The surface this binder covers lies at the N-terminus of a CatB-related O-acetyltransferase from Vibrio vulnificus. It is mostly one helix, with hydrophobic and aromatic side chains set among lysines, plus a little neighbouring loop.

Here is the target sequence: MKEVIKNYYIGLKYKCKVDLTARVSLNLKVGEGTVVEKQCLISNSHIGVYSYIGNESRIFGTDIGNFSSIGPRVIIGENEHLMNKITTSNYLHSEFARKEYTTTNSRRTSIGSDVWIGAGAFIKKGINIGHGSVVGAYSVVTKDVPPYAIVCGIPANIIKFRFAEHVIEKLLTINWWDKDIKLILENKAAFDEANFDNLIRLKDL

And here is the starting design, a 73-residue minibinder: RSWQDKLYDFAAALYRRFRRAGKPEYRRVIALLARAMRIYRRGRAAGLAGDPRYQQRLDDAFEDYLRAYEALS

Here is the predicted structure of the unmutated complex.
């Protein structure tokens, strides 16, 4: 019930859709057109426009850009236990009894725009996932991912890049995901092949 | 239909629901919803829909309700 009222309010305020079963913090900032699916848990995070958060994903202390697609059952930015003390138990190190876990790593996690994170992936707290990158399903990402890289595995490694370097450089200069949303939605044909004509169209938006 | 108009309709529906339930513990949340509804009506009458200060006052008022409702359990 409490989540239903809050999620409806957030949807109205930001022109987004937050499933009534999702658990989100009141300070969630979310952009127009973004969809948060069923049974997600999201705290201390910001999400851009026209992004998608798949069912049962858990996202903590993370900034997500525009037009990014997070698959179902993805975990991003989960707090870690100390490994360099006698015990890993938070019970003996932290104010566990207050029902709040403070992280030993307060660094935020960053997910760019036009990112696709496959189902079941794990993104370590504090890393940066560059614009246009792809994370394969069930990957464990422990290092920063450069823009337009495709990574997968446990631990994840780069298997290739989506485009030749000069195309990537142009796309990163254009930053089409920051352009006027009305123009983006009216010009879907420009988002097909990454050829010269389409790069010109994207630049001119 | 602005998002403020939709929020008002939602607040009014919640207000009626809590009033019908008649539980003493709802007294504060009923009062906070009524306050948010008054802020909306005054801002609409004054033509302030686009004014950032009015928008923030309305947000704050409804968020006060949300915090009070969360505290009930």
């Amino acid at each position: 019930m409490k989540e239903v009222i809050k999620n409806y309010y957030i949807g109205l305020k930001y022109k987004c859709k937050v499933d009534l079963t999702a658990r989100v913090s009141l300070n969630l900032k979310v952009g127009e057109g973004t969809v948060v699916e069923k049974q997600c848990l999201i705290s201390n995070s910001h999400i851009g426009v026209y992004s998608y958060i798949g069912n049962e994903s858990r996202i903590f202390g993370t900034d997500i850009g525009n037009f990014s697609s997070i698959g179902p059952r993805v975990i991003i930015g989960e707090n870690e236990h100390l490994m360099n003390k006698i015990t890993t138990s938070n019970y003996l190190h932290s104010e566990f009894a207050r029902k709040e876990y403070t992280t030993t790593n307060s660094r935020r996690t960053s997910i760019g725009s036009d990112v696709w994170i496959g189902a079941g992936a794990f993104i370590k707290k504090g890393i940066n996932i560059g614009h246009g990158s792809v994370v394969g399903a069930y990957s464990v990402v422990t290092k920063d991912v450069p823009p337009y890289a495709i990574v997968c595995g446990i631990p994840a490694n780069i298997i290739k890049f989506r485009f030749a370097e000069h195309v990537i450089e142009k796309l990163l200069t254009i930053n089409w995901w920051d352009k006027d949303i009305k123009l983006i939605l009216e010009n879907k044909a420009a988002f097909d092949e990454a050829n010269f004509d389409n790069l010109i169209r994207l630049k001119d938006l | 239909r602005s998002w403020q108009d939709k929020l008002y309709d939602f607040a009014a529906a919640l207000y009626r629901r809590f009033r019908r339930a008649g539980k003493p513990e709802y007294r504060r949340v009923i009062a906070l919803l009524a306050r948010a509804m008054r802020i909306y009506r005054r801002g609409r009458a004054a033509g302030l829909a686009g004014d950032p200060r009015y928008q923030q006052r309305l947000d704050d008022a409804f968020e006060d309700y949300l915090r009070a409702y969360e505290a009930l359990s």

Every structure and binding effect we discuss is computed by a model rather than measured.

At the start, the binder presents its first and third helices. From the first, Lys6, Leu7, Phe10, Leu14 and Arg17 cover the target's Met1, Ile5, Tyr8, Tyr9 and Leu12. From the third, Phe62, Tyr65, Leu66 and Tyr69 gather around the target's Ile5, while Glu63 and Glu70 pair with target Lys13 and Lys6, respectively. Each mutant is built on, and compared with, the best design so far, which we call the working design. Mutations always refer to binder residues.

We begin with Phe10→Met, which for this binder is predicted to hinder binding. The phenylalanine, in the first helix, rests against the target's Ile5 and Tyr8. With methionine, the model cannot place the binder reliably, so we have no new contacts to inspect. Perhaps a slender, flexible chain fills this spot less well. We keep the starting design.

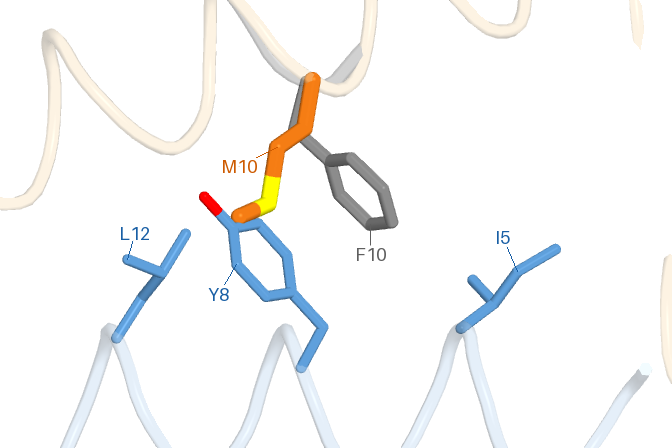
Phe10→Met, laid onto the earlier design's pose near target Ile5, Tyr8 and Leu12, with the old side chain gray, the new one orange and target residues blue. Here and below, any dashes link polar atoms that lie close in one sampled model; the discussion ignores those that don't recur across predictions.

For Asp59→Phe, the model expects binding to rise. The aspartate, in the third helix, only grazes the target's Tyr9 and Lys13, whereas phenylalanine lies against both and against Leu12. A ring plausibly suits this patch, since even lysine offers a long hydrocarbon stem. The pose also shifts: binder Trp3, Lys6 and Leu7 meet target Tyr8, while the latter two leave Leu12 and Leu7 also leaves Tyr9. This mutant becomes the working design.

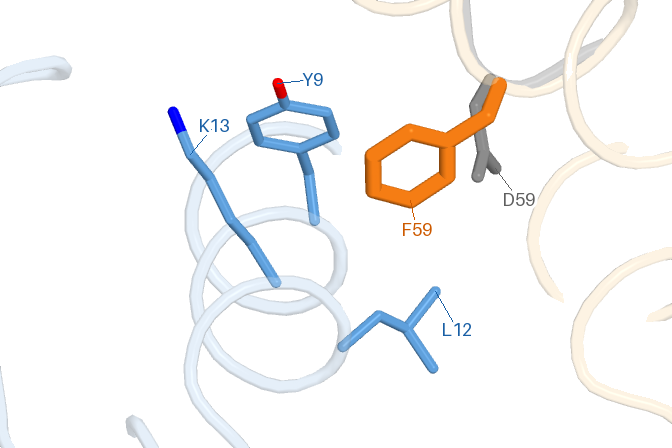
Asp59→Phe beside target Tyr9, Leu12 and Lys13, with the old binder laid onto the new pose.

Our model estimates that Tyr65→Phe boosts binding greatly. The tyrosine, also in the third helix, leans on the target's Ile5, and the phenylalanine hardly reaches it, so direct contact does not explain the gain. But the pose moves again. Binder Lys6 and Leu7 return to target Leu12, Phe59 gains a hydrogen bond involving the backbone with target Tyr9, and Trp3 lets go of target Tyr8 and Leu12. Removing the hydroxyl may let the helices seat better. We carry Phe65 forward.

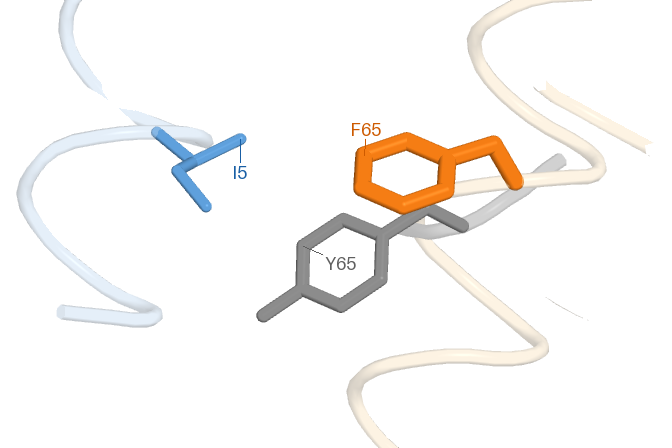
Tyr65→Phe next to target Ile5.

Given Phe10→Leu + Arg17→Tyr, the model would expect improved binding. In the first helix, leucine keeps the contact with target Tyr8 but gives up Ile5, and tyrosine takes over the arginine's place against target Met1. Elsewhere, binder Leu66 loses target Ile5, Tyr69 loses target Met1, and Glu70 comes near the like-charged target Glu3. An aromatic ring may be a better partner for methionine, but we cannot divide the credit. Both mutations enter the working design.

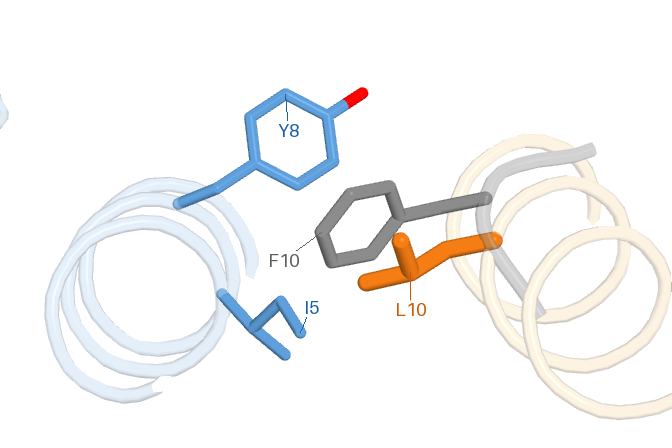
Phe10→Leu with target Ile5 and Tyr8.

For this binder, Glu70→Leu is predicted to be roughly binding-neutral. The glutamate, late in the third helix, has a backbone hydrogen bond with target Lys2 and sits close to target Glu3. Leucine removes the charge and rests against Lys2 instead, while binder Phe62 loses target Ile5 and Glu63 loses target Leu26. The gains and losses may cancel, or the position may matter little. Glu70 stays.

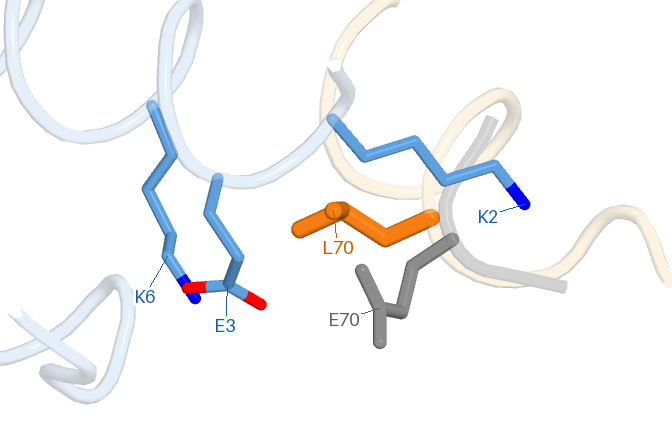
Glu70→Leu among target Lys2, Glu3 and Lys6.

For Glu63→Arg + Leu72→Ala, the model expects binding to fall. Glu63, in the third helix, hydrogen-bonds to target Tyr9, forms a salt bridge with Lys13, and lies against Tyr9 and Leu26. Arginine retains only Leu26. In the binder's tail, alanine loses the backbone hydrogen bond that Leu72 has with target Lys2. Binder Phe59 and Leu66 pick up some packing, evidently too little to compensate. Reversing the charge beside a lysine is a likely cost, though the mutations come together. We keep neither.

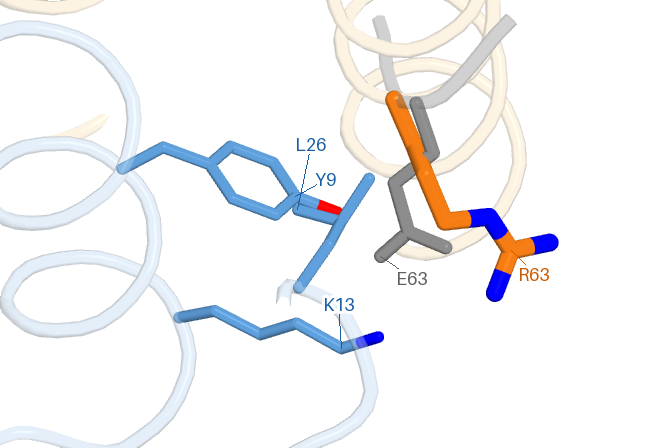
Glu63→Arg with target Tyr9, Lys13 and Leu26.

Our model estimates that Leu72→Tyr leaves binding essentially unchanged. Both residues make the same backbone hydrogen bond with target Lys2, and the ring finds no new partner. That is consistent with a tail position whose side chain contributes little. The working design keeps its leucine.

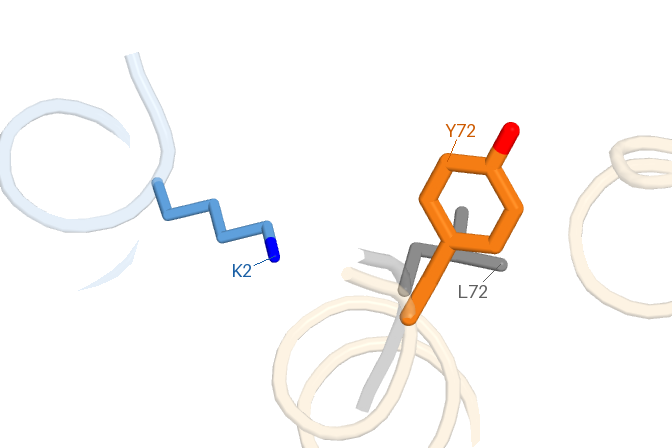
Leu72→Tyr near target Lys2.

Given Phe62→His + Tyr69→Val, the model would expect sharply diminished binding. Both sites are in the third helix. Phe62 spans the target's Ile5 and Tyr9, while Tyr69 covers Lys2 and Ile5 and has a backbone hydrogen bond with Lys2. The mutant yields no trustworthy pose. A more polar ring at one site and a much shorter side chain at the other could leave Ile5 poorly covered, but we cannot say which matters more. The original pair stays.

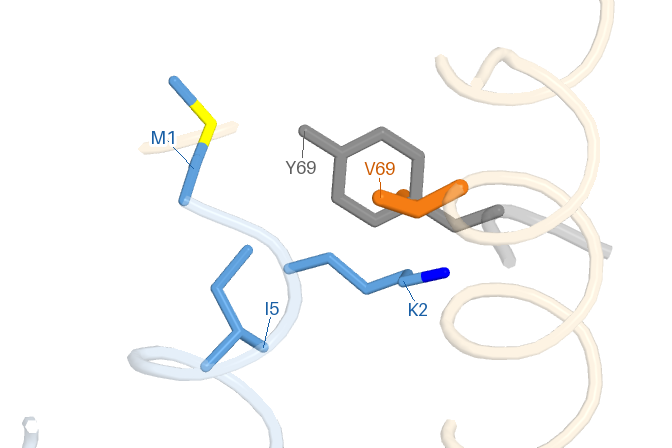
Tyr69→Val with target Met1, Lys2 and Ile5.

For this binder, Lys6→Trp is predicted to hinder binding. The lysine, early in the first helix, lies against target Leu12, and so does the tryptophan, so the contacts offer no clear explanation. A large hydrophobic ring is not automatically an advantage, even beside a leucine. We retain the binder's Lys6.

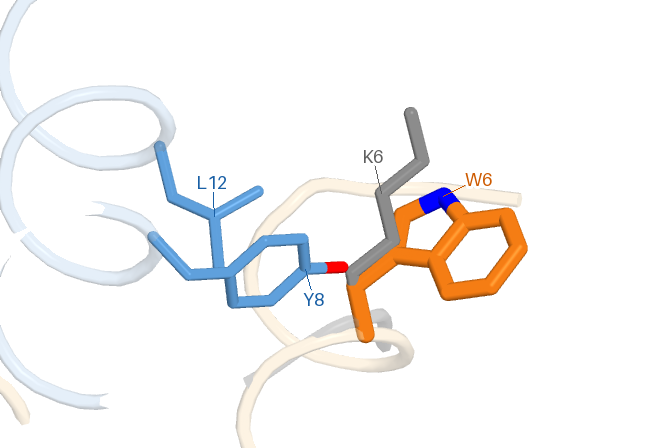
Lys6→Trp beside target Tyr8 and Leu12.

For Phe62→Asn, the model expects binding to drop. Asparagine still touches the target's Tyr9 but no longer reaches Ile5. Here position 62 changes alone, so we can infer that a large nonpolar side chain bridging those residues serves better than a small polar one. That also fits the histidine mutant. Phe62 remains.

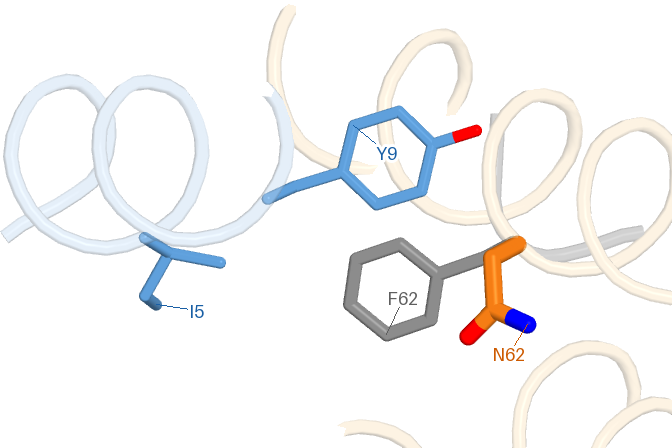
Phe62→Asn with target Ile5 and Tyr9.

Our model estimates that Leu7→Glu + Glu63→Tyr diminishes binding severely. Leu7, in the first helix, rests on target Tyr9 and Leu12; glutamate keeps Tyr9 and hydrogen-bonds to it, but loses Leu12. Tyrosine at 63 lies against target Tyr9, Lys13 and Leu26, without the former hydrogen bond or salt bridge. Binder Phe59 also loses its hydrogen bond to target Tyr9, while Tyr69 regains target Met1. Putting charge on a hydrophobic patch and removing it beside a lysine could both be costly. We discard the pair.

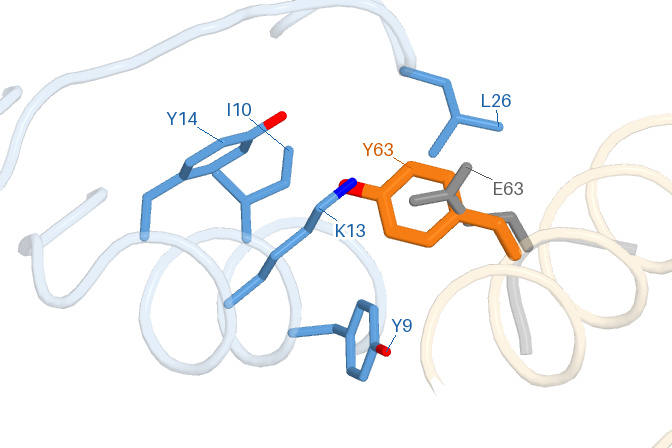
Glu63→Tyr among target Tyr9, Ile10, Lys13, Tyr14 and Leu26.

Given Leu7→Ala + Tyr17→Ala, the model would expect much weaker binding. These residues hold opposite ends of the first helix's footprint, Leu7 on target Tyr9 and Leu12, and Tyr17 on target Met1. With both cut back to a methyl group, the model finds no dependable placement. Lost packing is the natural inference, although the share of each site is unknown. The working design is unchanged.

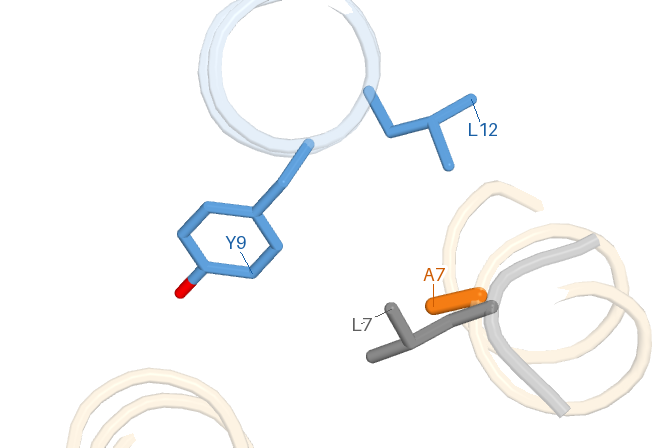
Leu7→Ala with target Tyr9 and Leu12.

For this binder, Leu10→Phe + Phe59→Gly is predicted to hinder binding. Phenylalanine at 10 keeps target Tyr8 and recovers Ile5. Glycine at 59 preserves the backbone hydrogen bond with target Tyr9 but loses the packing against Tyr9 and Lys13, and glycine also tends to loosen a helix. Binder Trp3 now reaches target Leu12 and Lys13, and Leu66 reaches target Ile5. The earlier gain from Phe59 makes its removal a suspect, though this mutant does not isolate it. We take neither mutation.

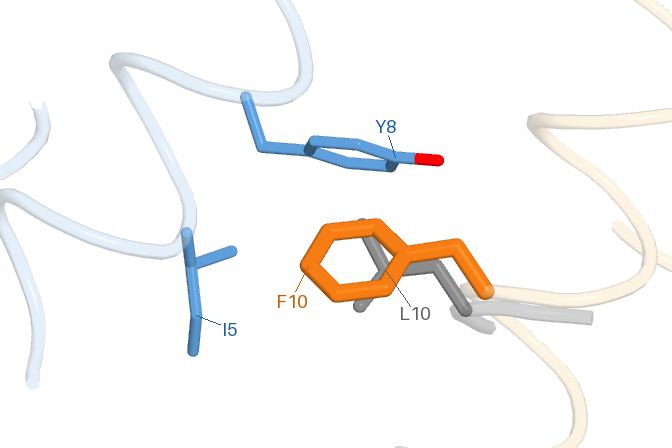
Leu10→Phe against target Ile5 and Tyr8.

For Leu72→Gln, the model expects binding to hold about steady. The backbone hydrogen bond with target Lys2 persists, just as it does with tyrosine. Aliphatic, aromatic and polar side chains thus fare alike at this tail position, and Leu72 stays.

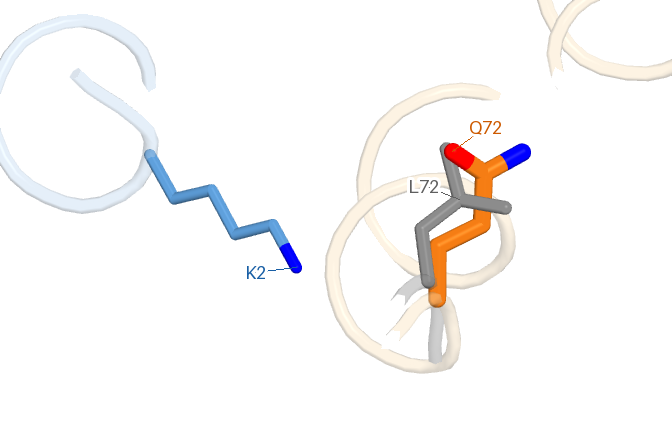
Leu72→Gln near target Lys2.

Our model estimates that Glu70→Gln makes little difference to binding. The amide removes the like-charge pairing with target Glu3, but it loses the hydrogen bond with Lys2 and only brushes the target's Lys2, Glu3 and Lys6. As with leucine, removing this charge brings no clear benefit, so we keep Glu70.

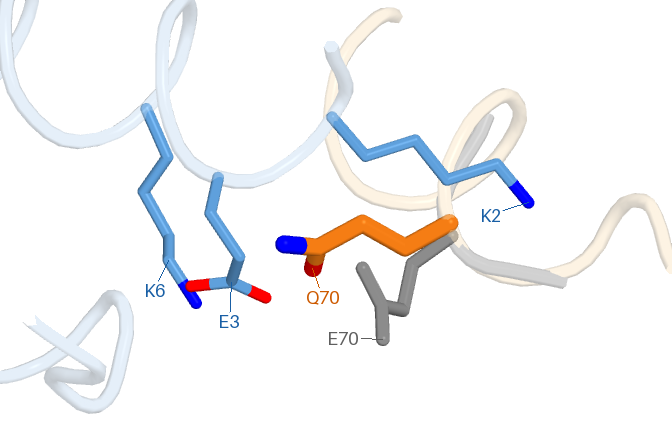
Glu70→Gln among target Lys2, Glu3 and Lys6.

The best design overall therefore carries Phe10→Leu + Arg17→Tyr + Asp59→Phe + Tyr65→Phe. It is predicted to bind far better than the starting design, and the model is confident of its interface.

Here is its sequence: RSWQDKLYDLAAALYRYFRRAGKPEYRRVIALLARAMRIYRRGRAAGLAGDPRYQQRLFDAFEDFLRAYEALS

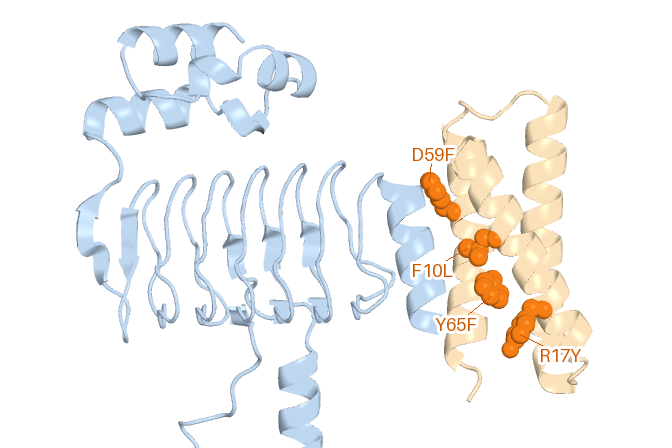
The whole final complex, with the target pale blue, the binder pale orange and the side chains that differ from the start shown as orange spheres.

So what does this target want? The predictions favor nonpolar cover along its Met1, Ile5, Tyr8, Tyr9 and Leu12. On the binder's third helix, that means phenylalanine at 59 against target Tyr9 and Lys13, and at 62 across target Ile5 and Tyr9, with Leu66 and Tyr69 continuing the surface. At 65 they strongly prefer phenylalanine to tyrosine, apparently through the pose. On the first helix, they favor Leu7, Leu10 and Tyr17, supported by Lys6 and Leu14. Glu63 supplies the polar complement to target Tyr9 and Lys13. The evidence for Leu7, Leu10, Tyr17, Glu63 and Tyr69 comes from paired mutations, and Leu14 and Leu66 are untested.

The predictions argue against a small polar residue at 62, methionine at 10 and tryptophan at 6. More tentatively, they argue against shrinking the packing side chains, putting charge at 7 or giving up the acid at 63. Positions 70 and 72, near the target's Lys2, tolerate each single substitution tried, with little predicted gain or loss.